# A nanobody on the helices of a STAS domain

The starting design was a nanobody modelled with all three CDRs against a largely helical face of its target, a STAS domain-containing protein from the Bacteroidota/Chlorobiota group.

Target sequence: MMVSHQNAKAASIQLGTNVLGGADAVEFSTLVRELGDKGVTTLVIDMSNVQIMNSSGLGMLVASLSTMRKFGGTVKFAAVPEKVQTLLTMTHLNSVFQMYPTTQEALDSQ

Starting nanobody: QVQLVESGGGLVQPGRSLRLSCAASGYKGEILFVAWYRQAPGKQRELVASIVLDENIGYADSVKGRFTISRDNGKNTVYLQMNSLKPEDTAVYYCNVIEGDYWGQGTQVTVSS

This is the structural model for those sequences.
């Protein structure tokens, strides 16, 4: 996972190829909380490298929204693969997360 | 430790109704992202209904108009009202708290003459 700050209030996290939960979910949740503690209120999840996601991976992304909401912020998705868009639609989460073609477009939509 | 307990399953005749409950304990905060799944013998588990952030409700085509998902925030409980039950609704029903990926043990629903 790679973190990039646009400014004090906006950051992005680029996910790896396999988003399956487990130890990655713990690391991800810690990172999101640290960003919120530092004042980030717009978090962009960059999925350009994602090839595989399961229910545990989806659960960790949903938890990031819950965490950001506690800091008064939100989560946006960028470069969402078709398979992940299908998963979001099947769970009806596609109406909850704003999606953008690129991370920069998501960051610019502040 | 988060525990989800489904209840309200049983054996009923076609055309009757059941109300399933999913009660969460040990969950911090409100249950905002919940789905019901079902699995019939020899079949893959399938999504039945979801409720996310109270306002985003979805249903599988096979249950639209017959099933209603709802939530009681004060009791950390999610419900599935199942009306006009059909034999093809026979399955083990599972509740899933999507955040954190928690699952219950399931409750059996059997619709048979």
């Amino acid at each position: 996972m790679m973190v990039s700050h646009q400014n004090a209030k906006a950051a992005s996290i680029q996910l790896g190829t396999n988003v399956l939960g487990g130890a990655d979910a713990v690391e991800f949740s810690t990172l999101v909380r640290e960003l919120g503690d530092k004042g980030v209120t717009t978090l962009v999840i960059d999925m350009s490298n994602v090839q595989i996601m399961n229910s545990s991976g989806l659960g960790m992304l949903v938890a990031s929204l819950s965490t950001m909401r506690k800091f008064g912020g939100t989560v946006k998705f960028a470069a969402v693969p078709e398979k992940v868009q299908t998963l979001l639609t099947m769970t009806h989460l596609n109406s909850v997360f704003q999606m953008y073609p690129t991370t920069q477009e998501a960051l610019d939509s502040q | 430790q988060v525990q989800l307990v489904e209840s309200g399953g049983g054996l009923v005749q076609p055309g009757r109704s059941l109300r399933l409950s999913c009660a969460a304990s040990g969950y911090k905060g409100e249950i905002l992202f919940v789905a019901w799944y079902r699995q019939a013998p020899g079949k893959q588990r399938e999504l039945v209904a979801s409720i996310v952030l109270d306002e985003n409700i979805g249903y599988a085509d096979s249950v639209k108009g017959r099933f209603t998902i709802s939530r009681d925030n004060g009791k950390n409980t999610v419900y599935l009202q199942m009306n006009s039950l059909k034999p093809e609704d026979t399955a083990v029903y599972y509740c899933n708290v999507i955040e954190g990926d928690y699952w219950g043990q399931g409750t059996q629903v059997t619709v048979s003459s």

Residues are numbered sequentially along each chain, not by an antibody scheme. Binder F33, V52 and I98 gathered around target L93, with F33 and I98 also touching target V62. Binder L53 and N56 lay against target V96, while E99 and D101 formed hydrogen bonds to the target's serines.

Binding was never measured; every structure and effect described here came from a prediction model. Each mutant was made from the best design so far, the baseline, and compared with it.

## CDR1 and the edges of the site

The first mutant, L32F, enlarged a CDR1 residue that had no steady target contact. It probably left the binder holding the target far less tightly. No reliable pose emerged, and the contacts did not explain why.

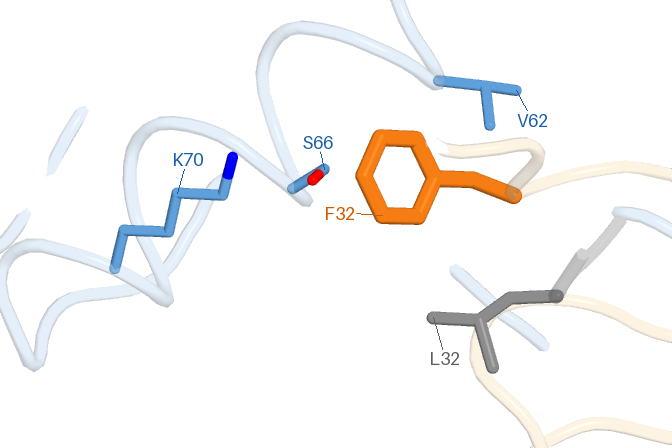
L32F near target V62, S66 and K70, with the old side chain gray, the new one orange and target residues blue. Only one of the repeated predictions is pictured each time, with dashes for its possible hydrogen bonds; a bond that most other predictions lack is treated as absent in the text.

Y59V and G100L changed binder residues that only grazed target H92 and G59, respectively. In silico, the pair lowered affinity, and the complex became uncertain. Either residue may have mattered for loop shape, since glycine in particular permits backbone angles that leucine resists.

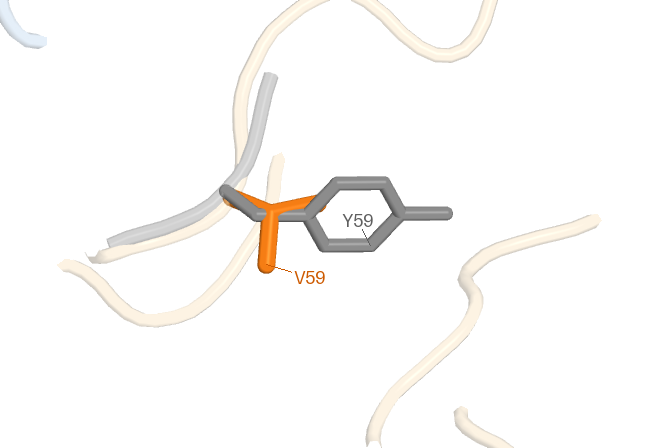
Y59V laid onto the earlier design's pose, with no target residue close enough to draw.

F33L shrank the ring lying on target V62, L65 and L93, while E99V replaced a glutamate that touched target V62 and A63 and hydrogen-bonded to S66. For this variant, binding probably deteriorated sharply. The model could not place it confidently, perhaps because aromatic surface and a polar contact were removed together.

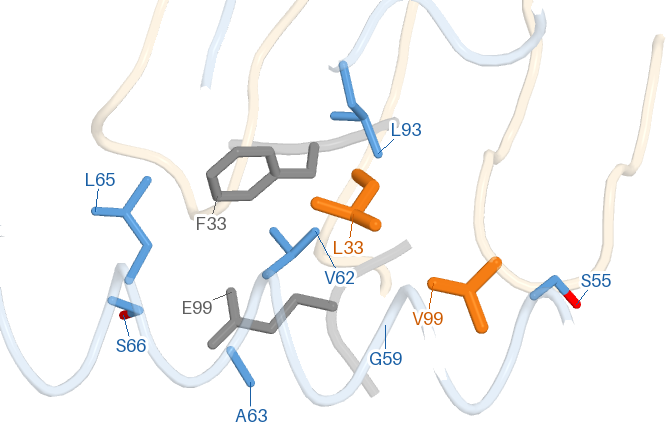
F33L and E99V with target S55, G59, V62, A63, L65, S66 and L93.

## CDR2 and CDR3 across the helical face

N56Y changed a CDR2 residue that hydrogen-bonded to target S95 and touched V96. It came with I98L, in a CDR3 residue resting on target L58, V62 and L93. Together they probably made the binder grip more tightly, and this mutant became the baseline.

The pose shifted. Binder Y56 kept target V96 and hydrogen-bonded to R69, while L98 settled on target S55, L58 and G59. Binder L32 now reached target V62, A63 and S66, and F33 traded target V62 for T91. Binder L47 left target M90, and S50 lost its hydrogen bond to the target T91 backbone. The gain plausibly reflected this whole reseating.

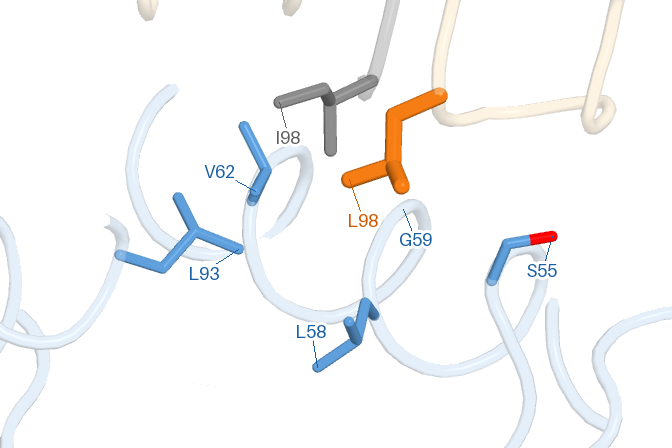
I98L with target S55, L58, G59, V62 and L93.

L32K put a charge on the leucine now contacting target V62, A63 and S66, and G58P altered a binder glycine that brushed target H92. In silico, affinity fell steeply, with no dependable pose. A charge beside a mostly nonpolar patch or a proline constraining CDR2 could have been responsible.

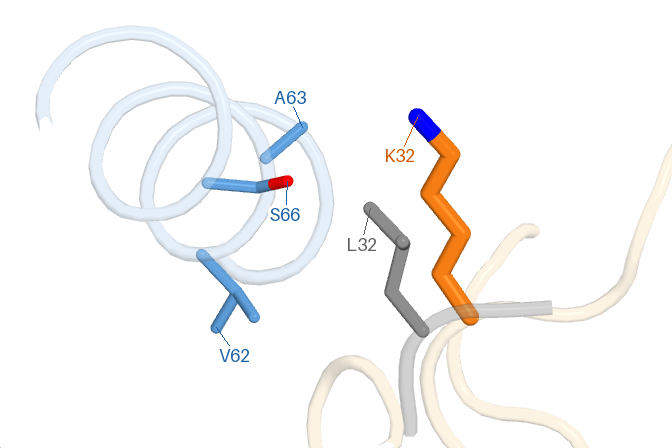
L32K with target V62, A63 and S66.

E55W replaced the binder's salt-bridge partner for target R69, and Y59L replaced the tyrosine skimming target H92. Binding probably deteriorated greatly for this variant, and its placement was unresolved. Tryptophan cannot supply the negative charge that suits arginine, although the tyrosine's loss may also have contributed.

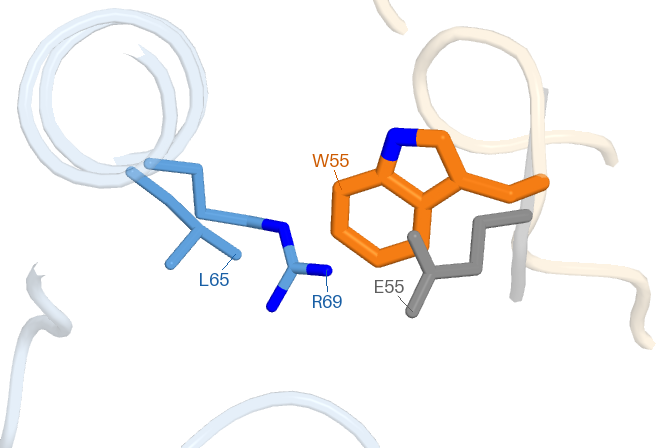
E55W with target L65 and R69.

L32S shortened the side chain on target V62, A63 and S66, while L98Y enlarged the one on target S55, L58 and G59. The pair probably left binding much weaker. In a shifted pose, binder S32 had no steady contact, and Y98 touched target L93 and hydrogen-bonded to the T91 backbone. Binder F33 moved from target T91 and L93 to V62, suggesting that the new ring had displaced it.

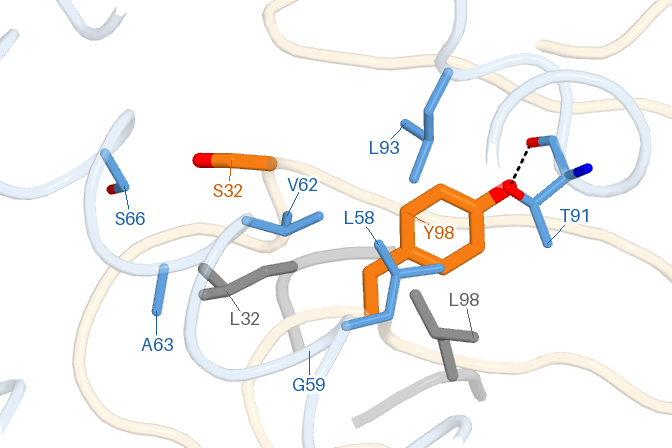
L98Y and L32S with target L58, G59, V62, A63, S66, T91 and L93.

Y56Q removed the ring that met target R69 and V96, and Y59H changed the residue just reaching target H92. In silico, they cut affinity heavily, and no convincing complex formed. Glutamine can hydrogen-bond, but it may have lacked the broad surface that tyrosine offered V96.

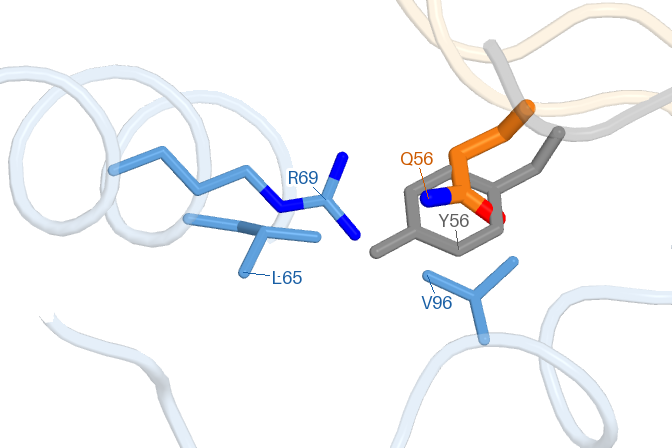
Y56Q with target L65, R69 and V96.

V52W enlarged a binder valine on target L93 and V96, and E99N changed a glutamate that now touched target G59. For this variant, binding probably worsened drastically. With no trustworthy pose, crowding by the tryptophan remained only a plausible explanation.

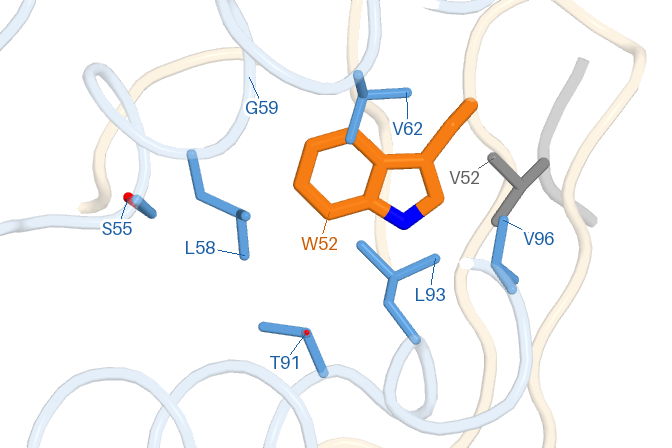
V52W with target S55, L58, G59, V62, T91, L93 and V96.

L98M, made alone, changed the leucine against target S55, L58 and G59. It probably loosened the binder's hold. Methionine kept target S55 and reached T91 but left L58 and G59, while binder V52 gained target V62. Leucine's branched tip apparently fitted this helix better than a flexible, unbranched chain.

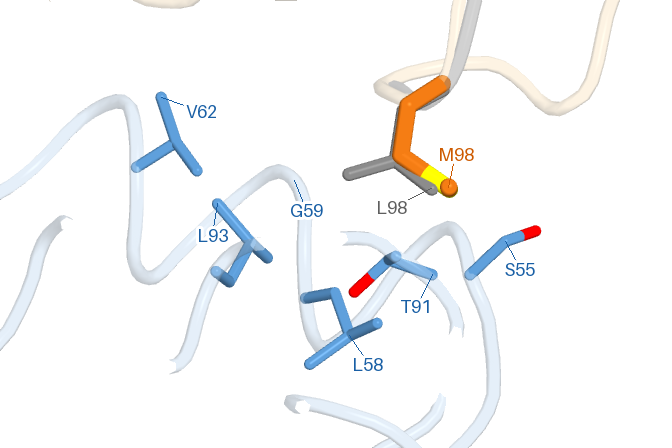
L98M with target S55, L58, G59, V62, T91 and L93.

E55I removed the salt bridge to target R69, and L98I restored isoleucine at the contact with target S55, L58 and G59. In silico, affinity dropped severely, and the pose was uncertain. The lost charge may have been costly, as may a branch placed nearer the backbone, but their effects could not be separated.

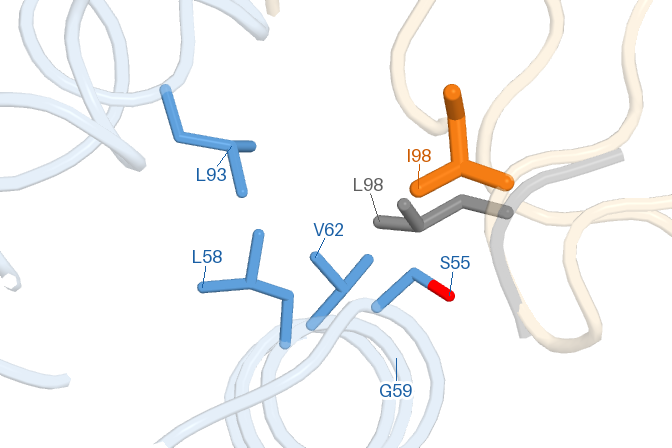
L98I with target S55, L58, G59, V62 and L93.

## The surface around target L65 and R69

L53I changed a CDR2 leucine lying on target V62, L65 and S66. For this variant, binding probably improved, and it was carried forward as the baseline. Isoleucine kept target L65 and S66, but both it and binder L32 lost target V62. The contacts did not explain the gain; a beta-branched residue may have steadied the loop.

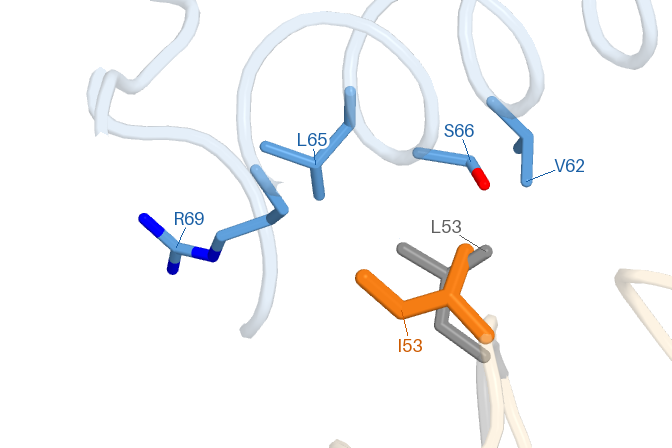
L53I with target V62, L65, S66 and R69.

Y56N reverted the tyrosine that hydrogen-bonded to target R69 and rested on V96. It probably left the binder far more weakly attached. Asparagine still touched V96 but made no bond to R69. This single mutation showed that the baseline depended on Y56, likely for its reach and ring surface.

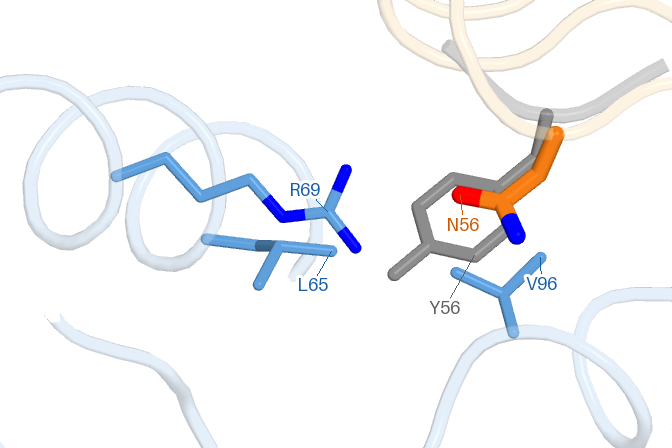
Y56N with target L65, R69 and V96.

## The patch around target T91, H92 and L93

F33I removed the ring on target T91 and L93, while E55D shortened the acid that lay against target R69 and paired with it. In silico, affinity declined greatly. Binder I33 touched target V62 and L93 but not T91, and D55 kept the salt bridge without the packing. Binder L32 lost target S66 and D101 lost target S55. New contacts with target V62 and a backbone hydrogen bond from binder L98 to target S55 apparently could not compensate for the smaller side chains.

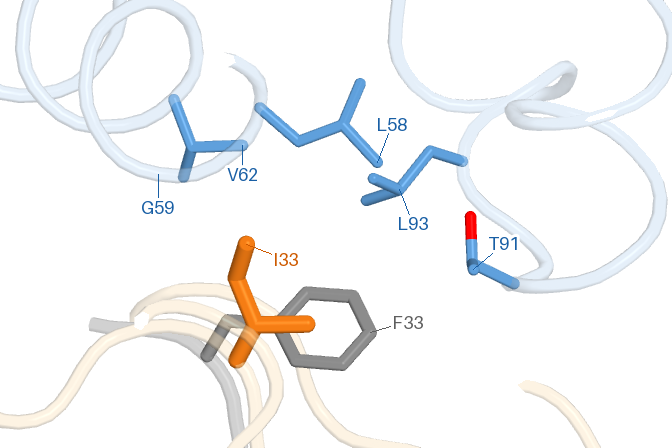
F33I with target L58, G59, V62, T91 and L93.

F33Y added a hydroxyl to that same ring on target T91 and L93, and G58Y put a side chain where the binder had no steady contact. Binding probably improved for this variant, which became the baseline. Binder Y33 kept both contacts and hydrogen-bonded to the target T91 backbone, while Y58 lay against target H92. The binder's G100 backbone also gained a hydrogen bond to target S56. Either tyrosine could have helped, since both added interactions without giving up the existing packing.

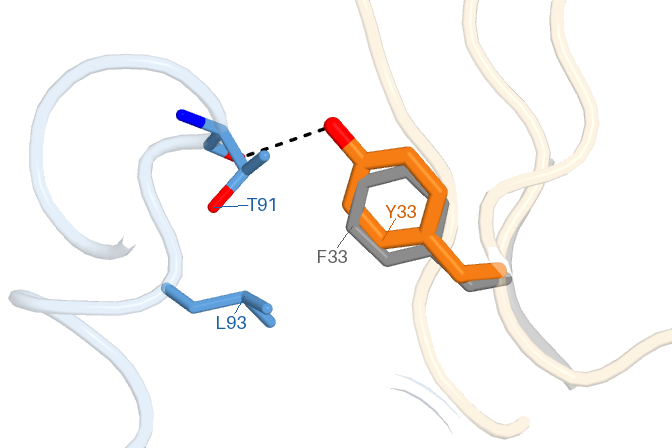
F33Y with target T91 and L93.

V52F enlarged the valine touching target L93, and G100L replaced the glycine whose backbone bonded to target S56. The pair probably made binding less tight. Binder F52 reached target V62, L65, L93, V96 and F97, and binder Y37 hydrogen-bonded to the target M90 backbone, but L100 had no steady contact. More contacts did not mean a better prediction, perhaps because the ring was crowded or the S56 bond was missed.

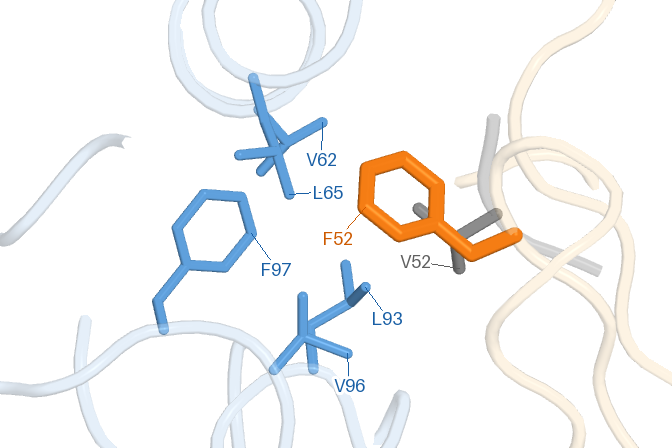
V52F with target V62, L65, L93, V96 and F97.

## CDR1 and CDR3 along the serine-bearing helix

L32Q changed the leucine on target A63 and S66, while G100L again replaced the glycine bonded to target S56. In silico, affinity stayed about the same, and the baseline was kept. Binder Q32 retained both contacts and added a hydrogen bond to S66, L100 only brushed S56, and binder V52 regained target V96. Either both mutations were tolerated or their effects cancelled.

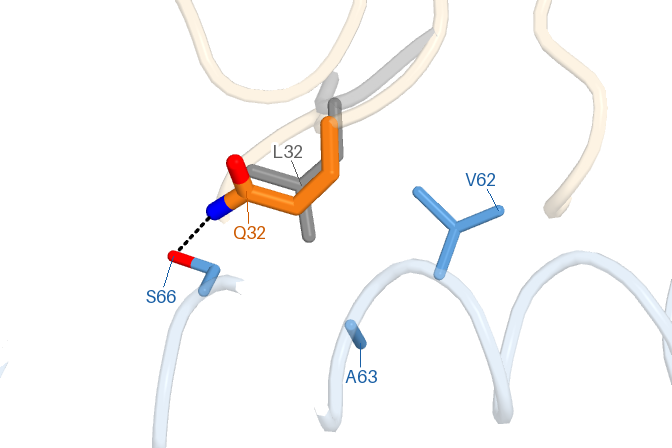
L32Q with target V62, A63 and S66.

## The whole interface

The best design carried F33Y, L53I, N56Y, G58Y and I98L. It had a confidently modelled interface and was predicted to bind far better than the start.

Final nanobody: QVQLVESGGGLVQPGRSLRLSCAASGYKGEILYVAWYRQAPGKQRELVASIVIDEYIYYADSVKGRFTISRDNGKNTVYLQMNSLKPEDTAVYYCNVLEGDYWGQGTQVTVSS

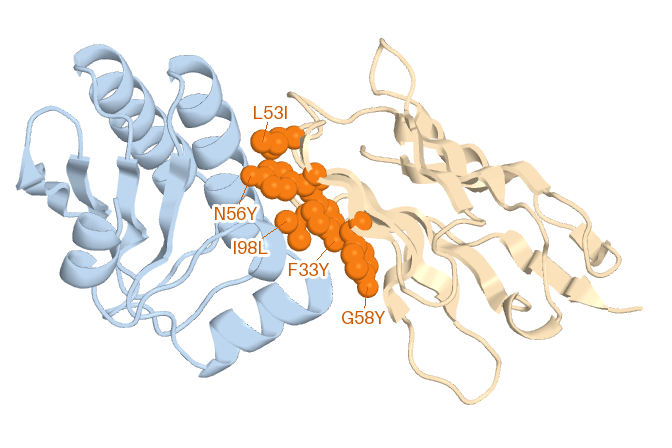
The final complex, with the target pale blue, the binder pale orange and side chains that differ from the start as orange spheres.

The predictions favored tyrosines at binder 33 and 58 against target T91, H92 and L93, although these were introduced only together. Target R69 was best met by glutamate at binder 55 and tyrosine at 56, which also covered target V96. Compact, branched hydrophobic residues suited the helices: valine at binder 52 on target L93, isoleucine at 53 on target L65 and S66, and leucine at 98 on target S55, L58 and G59. Binder 32 accommodated leucine or, alongside G100L, glutamine, while glycine at 100 allowed a backbone bond to target S56.

The predictions argued against phenylalanine at binder 32 in the starting pose, asparagine at 56 in the shifted pose, and methionine at 98. On the weaker evidence of paired mutations, they also disfavored large rings at 52 or 98, aliphatic residues at 33, and replacing binder E55, Y59 or E99.